Biochemist: The target is MioC from Tepidicella xavieri: MHKSMKLKILVGTTTQTAECVAQAIQMDCADLVDDIEVVLMDGLGIDVFDEPALFLICCATYGSGDVPDNAQALYASLHEAPRYLGHVRYGVMSLGDQGSYPMTFAMGGRRFDEKLADLGAQRLGEVWTHDASSDVQPEESGVQWCRAWLAEVLADTAK

The starting design is a 65-residue minibinder: VLSKEEEREEVKRLAKRASKDPEFRKFFYKKSREYLRERQKKGGERFHFNENFKEILDEFLEEQQ

The predicted pose of the binder on its target:
């Protein structure tokens, strides 16, 4: 009996790039994971993490290092109603603009990483970043990273 | 008429095959960006992957003729 796994991609975005990356992952990684869901962070709270799923934070950076507007409710809920998230396994994809905001590059997703880890969640793999000032296409580089990340996650759960 | 579950499974099968084509991947990235930009201008609905993927795939196949 093959184990089924759900990947839930939580998207915080300003100019749609994070959502475009998430859509590319949903399309391209369909062969690795049977159930991929892309969910915008709009209106979510900490209870989103109660679902038995692997989570992927895909989050843009607003201005000089804030989470995007649509991510504010979820981020605030982690502070307002904190509780232990030791069952949560997650990855982080954080998008920024090194040219415009060198001091706070890609802090959007990193803020979620810091808070989730503080609440006991376990980050799998490294934080992936994308630099909007580069000429790299984030959909392709993000999919390449996500495929490698999923391969490691699935190998670990097979133990 | 397919159920929602049957449609989701059909889209998953199509995506597994279509994502192997580098030309389709480039087309998908372009069209999904355009779709999301238009939705933002109108304040419209979110991207509905199952339906919008099929629309994009149909457009791609028509351009290949």

Where does it sit?

Structural biologist: On a mostly helical surface, where the target's nonpolar C20, A24 and M27 lie among glutamines and acidic residues such as D28, E139 and E140. Every structure and every verdict on binding here is computed, not measured.

Biochemist: Swaps name binder residues. What does S19F do? That helix 1 serine rests against target M27 and D28.

Structural biologist: Predicted affinity decreases sharply, and no reliable pose emerges. A phenyl ring probably needs more room than this spot offers.

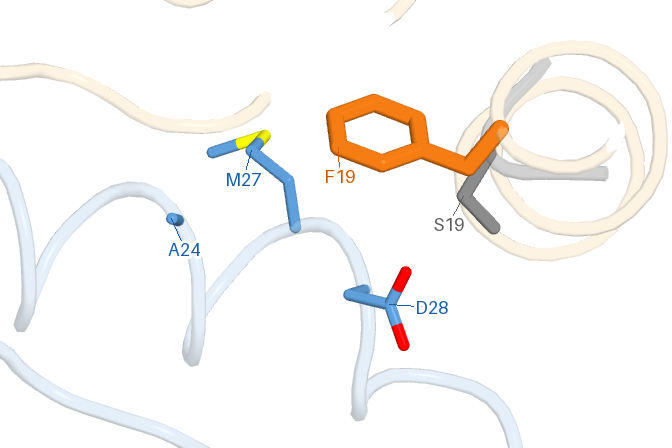
S19F near target A24, M27 and D28, with the old side chain gray, the new one orange and target residues blue. These views use one predicted model apiece and draw its polar contacts as dashes; the text counts only contacts that most of the models share.

Biochemist: And K16L/S19Y, changing that serine and a lysine lying against target A30 and D31?

Structural biologist: It is a far poorer predicted binder, again without a dependable placement. Crowding at position 19 would fit both mutants, though removing a positive charge near D31 may contribute.

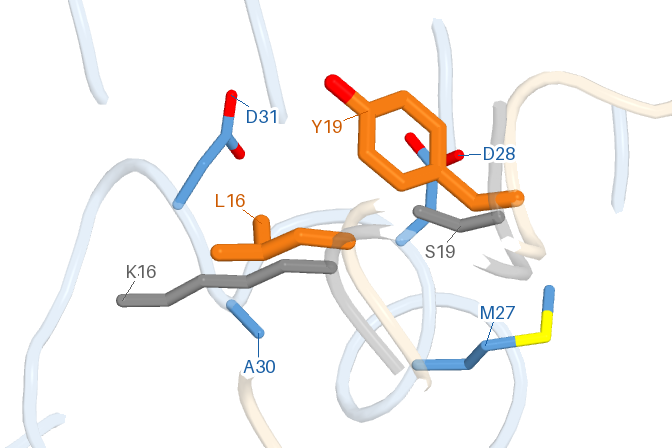
K16L/S19Y beside target M27, D28, A30 and D31.

Biochemist: What about R46E/F49H? The loop arginine grazes target L40, and the helix 3 phenylalanine contacts Q26 and M27.

Structural biologist: Predicted affinity falls steeply. The glutamate finds no lasting partner, and the histidine meets target V38 instead. Binder S32 gains a hydrogen bond to target Q23, but helix 1 loses contacts. Less hydrophobic cover for M27 or added negative charge could be responsible.

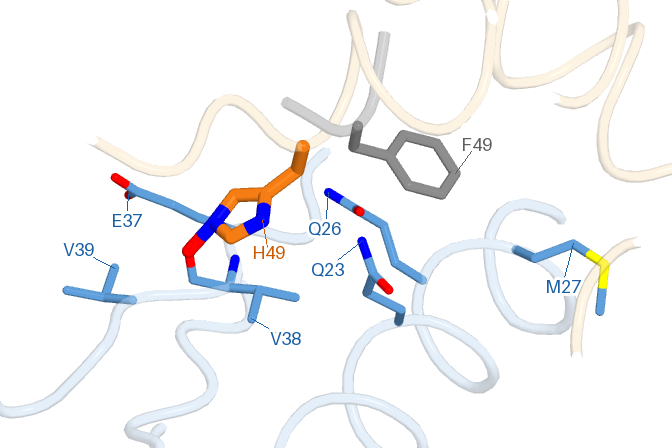
F49H with target Q23, Q26, M27 and V38.

Biochemist: In helix 2, R25 forms salt bridges with target D28 and E140, and F28 touches target M27. How does R25A/F28Y fare?

Structural biologist: It makes a much poorer predicted binder. The tyrosine still touches M27, but both bridges vanish, as does binder Y29's hydrogen bond to E140. The lost charge pairing is the likelier cause, though this mutant cannot separate the swaps.

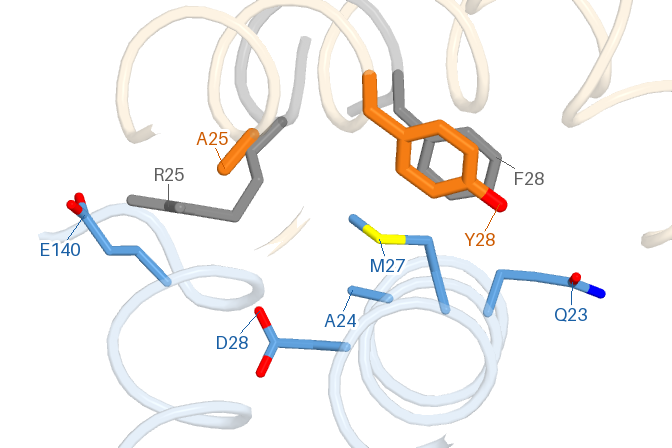
R25A/F28Y near target M27, D28 and E140.

Biochemist: K16L/F28V replaces the lysine beside target A30 and D31 and the ring on M27. What follows?

Structural biologist: A large decrease in predicted affinity, with no trustworthy pose. Valine may be too short to cover M27, but K16L could also be costly.

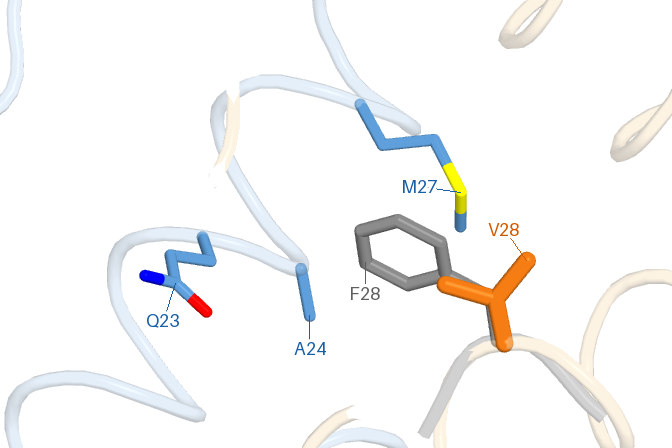
F28V beside target Q23, A24 and M27.

Biochemist: And R33T/F49N? The arginine lies on target C20 and pairs with E139, while the phenylalanine meets Q26 and M27.

Structural biologist: Predicted affinity drops heavily, and the binder's position becomes uncertain. Short polar side chains plausibly replace neither the salt bridge nor the ring's packing.

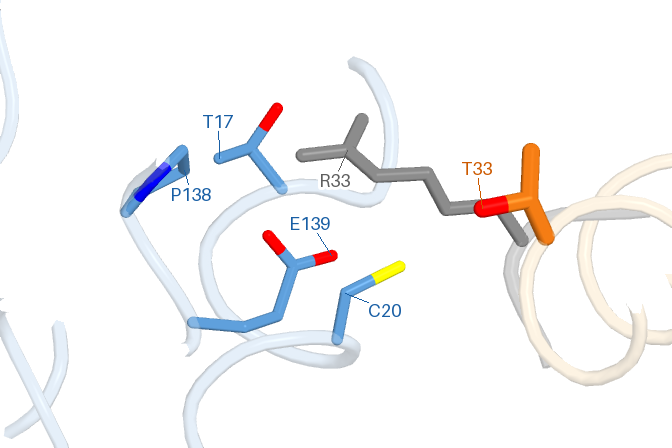
R33T, laid onto the earlier pose, near target C20 and E139.

Biochemist: What of L36I/E51K? The helix 2 leucine touches target Q16, E19 and C20; the helix 3 glutamate has no stable contact.

Structural biologist: Predicted affinity increases, making this the best design so far, so both swaps carry forward. Isoleucine keeps those neighbors and adds target Q23, while the lysine stays unengaged. Binder Y29 shifts its hydrogen bond from target E140 to D28, and binder R25 loses its E140 bridge. The branched side chain may fit better, or the extra positive charge may suit this acidic surface.

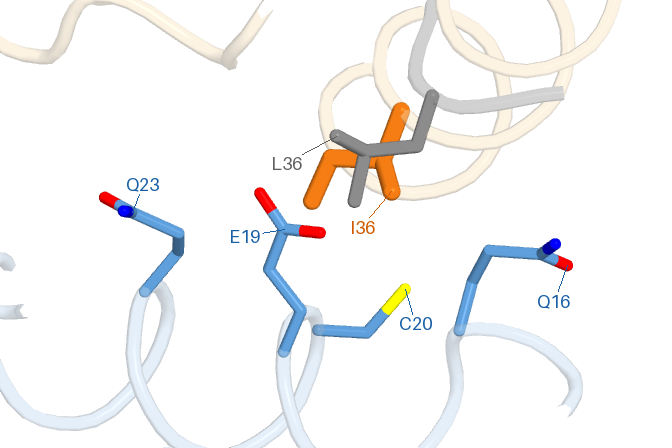
L36I among target Q16, E19, C20 and Q23.

Biochemist: On that background, what does R33E/F47M do? The arginine contacts target C20 and E139, and the loop phenylalanine leans on Q23.

Structural biologist: The mutant is a far poorer predicted binder and cannot be placed reliably. Glutamate would probably repel E139, and losing the ring may add to the cost.

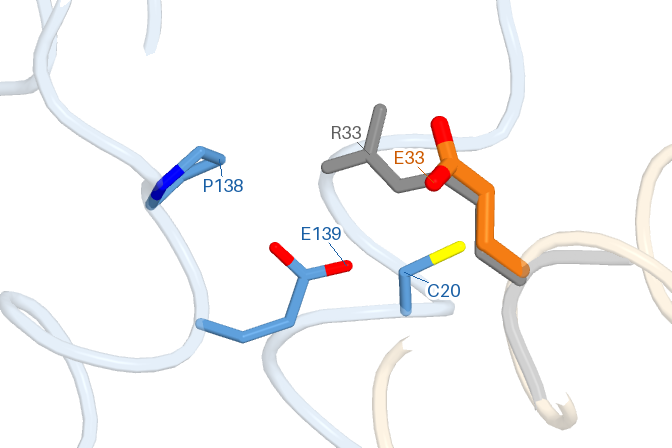
R33E, overlaid on the earlier pose, with target C20, P138 and E139.

Biochemist: How about F24Y/F49T? Both rings, from helices 2 and 3, touch target M27, and the latter also Q26.

Structural biologist: Predicted affinity decreases greatly, leaving no convincing pose. Both swaps add polarity around the methionine, which likely prefers hydrophobic company.

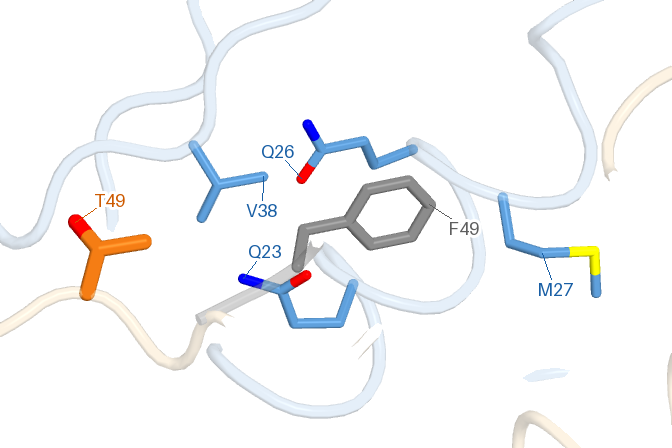
F49T, laid onto the earlier pose, near target Q26 and M27.

Biochemist: And R33M/R37E? One helix 2 arginine meets target C20 and E139; the other only brushes T15, Q16 and T17.

Structural biologist: This is a much poorer predicted binder, with no settled placement. Methionine keeps length but cannot form a salt bridge, and both swaps make the binder more negative, probably a liability here.

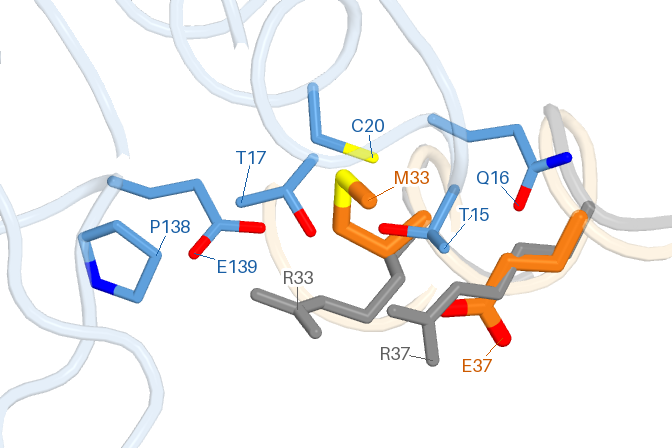
R33M/R37E, overlaid on the earlier pose, near target T15, Q16, T17, C20 and E139.

Biochemist: What happens with A15R/R46K? The helix 1 alanine skims target M27 and A30, and the loop arginine now contacts L40 and pairs with D42.

Structural biologist: Predicted affinity decreases. The new arginine lies against M27 and A30 and hydrogen bonds to target D34's backbone, while the lysine keeps L40 but loses the bridge. That loss, or crowding at position 15, may outweigh the added contacts.

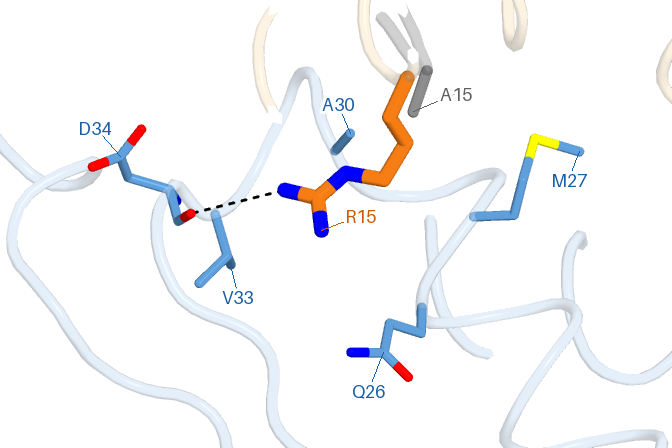
A15R beside target M27, A30 and D34.

Biochemist: K41E/N50Y changes residues in helices 2 and 3 that have no consistent target contact. Does it matter?

Structural biologist: It gives a better predicted binder and becomes the best design so far. The glutamate remains unengaged, and the tyrosine only grazes the target's Q26 and I36, so the contacts leave the gain unexplained.

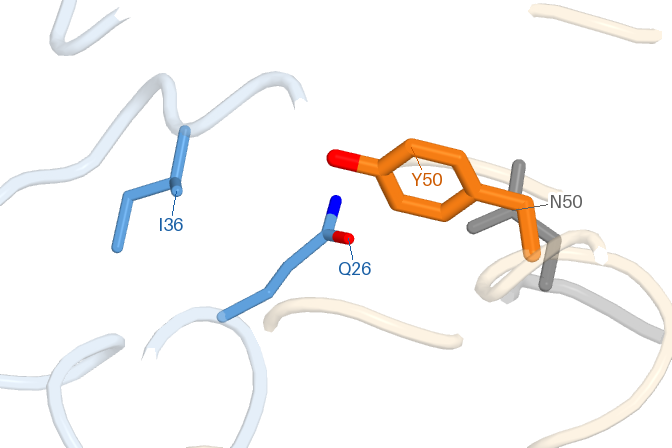
N50Y near target Q26 and I36.

Biochemist: What about F28Y alone, at the ring touching target M27?

Structural biologist: Predicted affinity increases, and the swap is kept. Tyrosine preserves the M27 contact, binder I36 picks up target Q23 again, and binder R25 comes off M27. Subtle repacking may explain the gain. This also points to R25A as the problem in R25A/F28Y, although the background differs.

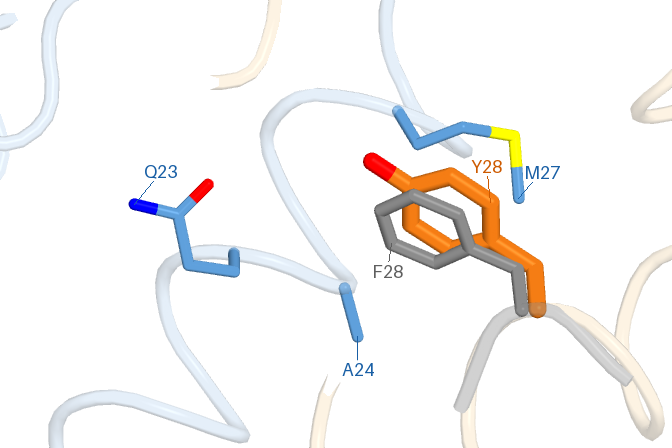
F28Y with target Q23, A24 and M27.

Biochemist: And A18Y/Q40N? The helix 1 alanine has no regular partner, and the helix 2 glutamine touches target Q16.

Structural biologist: Predicted affinity is about unchanged, so neither is kept. Asparagine retains Q16 and adds a hydrogen bond to it, while the tyrosine makes no lasting contact.

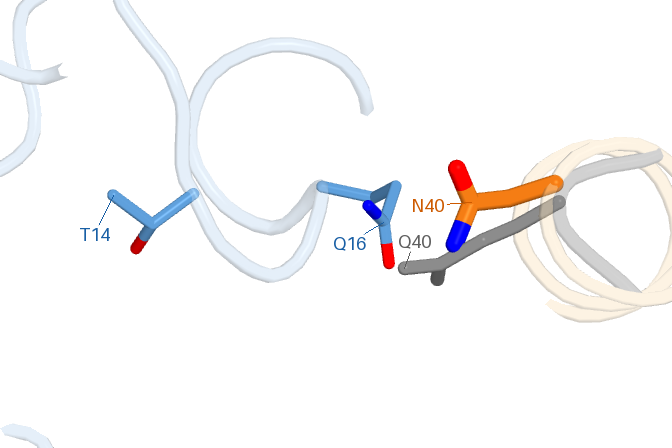
Q40N beside target T14 and Q16.

Biochemist: Q40N/L61K changes that same neighbor of target Q16, plus a helix 3 leucine without a stable target contact. What results?

Structural biologist: A comparable predicted binder, leaving the best design so far in place. The hydrogen bond reappears and the lysine finds no partner. Perhaps that bond merely replaces one to water.

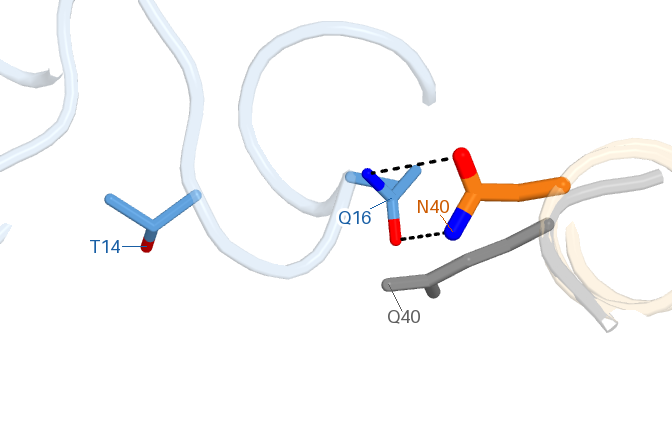
Q40N with target T14 and Q16.

Biochemist: What does Y28F/F49P do? Both rings contact target M27, and the second also Q26.

Structural biologist: Predicted affinity decreases sharply. Phenylalanine keeps M27, but proline reaches only Q26. Binder R25 and Y29 regain target E140 and binder R39 pairs with target E19, yet helix 1 loses contacts with target A30 and D34. Proline may uncover M27 and distort helix 3, while Y28F undoes a favorable swap.

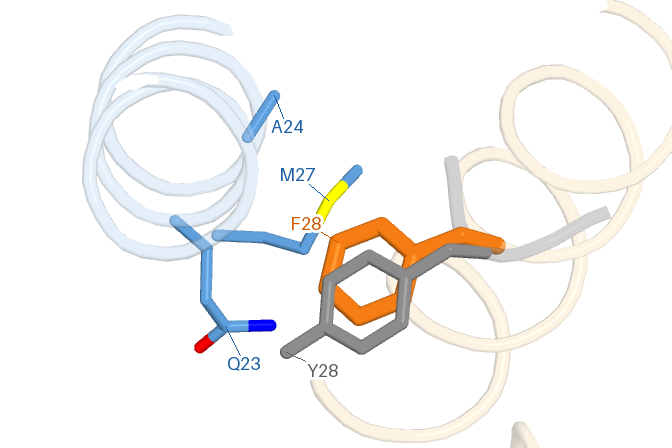
Y28F near target Q23, A24 and M27.

Biochemist: Which design is best overall?

Structural biologist: The one carrying F28Y/L36I/K41E/N50Y/E51K, a far better predicted binder than the start, with a confidently modelled interface: VLSKEEEREEVKRLAKRASKDPEFRKFYYKKSREYIRERQEKGGERFHFYKNFKEILDEFLEEQQ

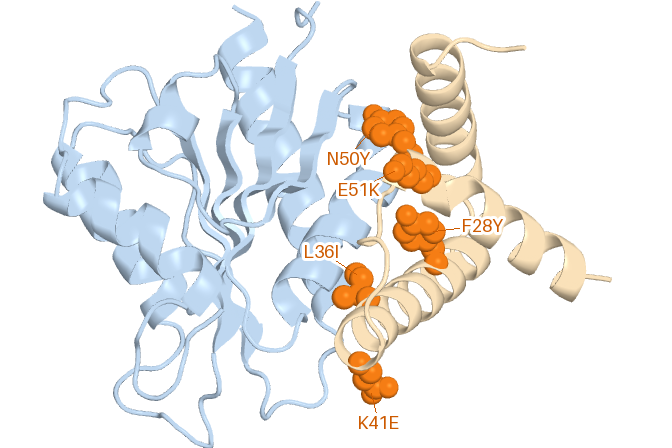
The final complex, with the target pale blue, the binder pale orange and side chains that differ from the start as orange spheres.

Biochemist: So what does this target want?

Structural biologist: The predictions favor aromatic binder residues at 24, 28, 49 and 53 around target M27, with tyrosine at 28 the only gain traced to a single swap. They favor a small residue at 19, and arginines at 25 and 33 to pair with target D28 and E139. Binder K12, K16, Y29 and F47 extend the interface, along with a branched hydrophobic residue at 36. They argue against rings at 19 and, from paired swaps only, against polar residues or proline at 49 and removing positive charges that face the target's acids. Extra contacts alone do not guarantee higher predicted affinity.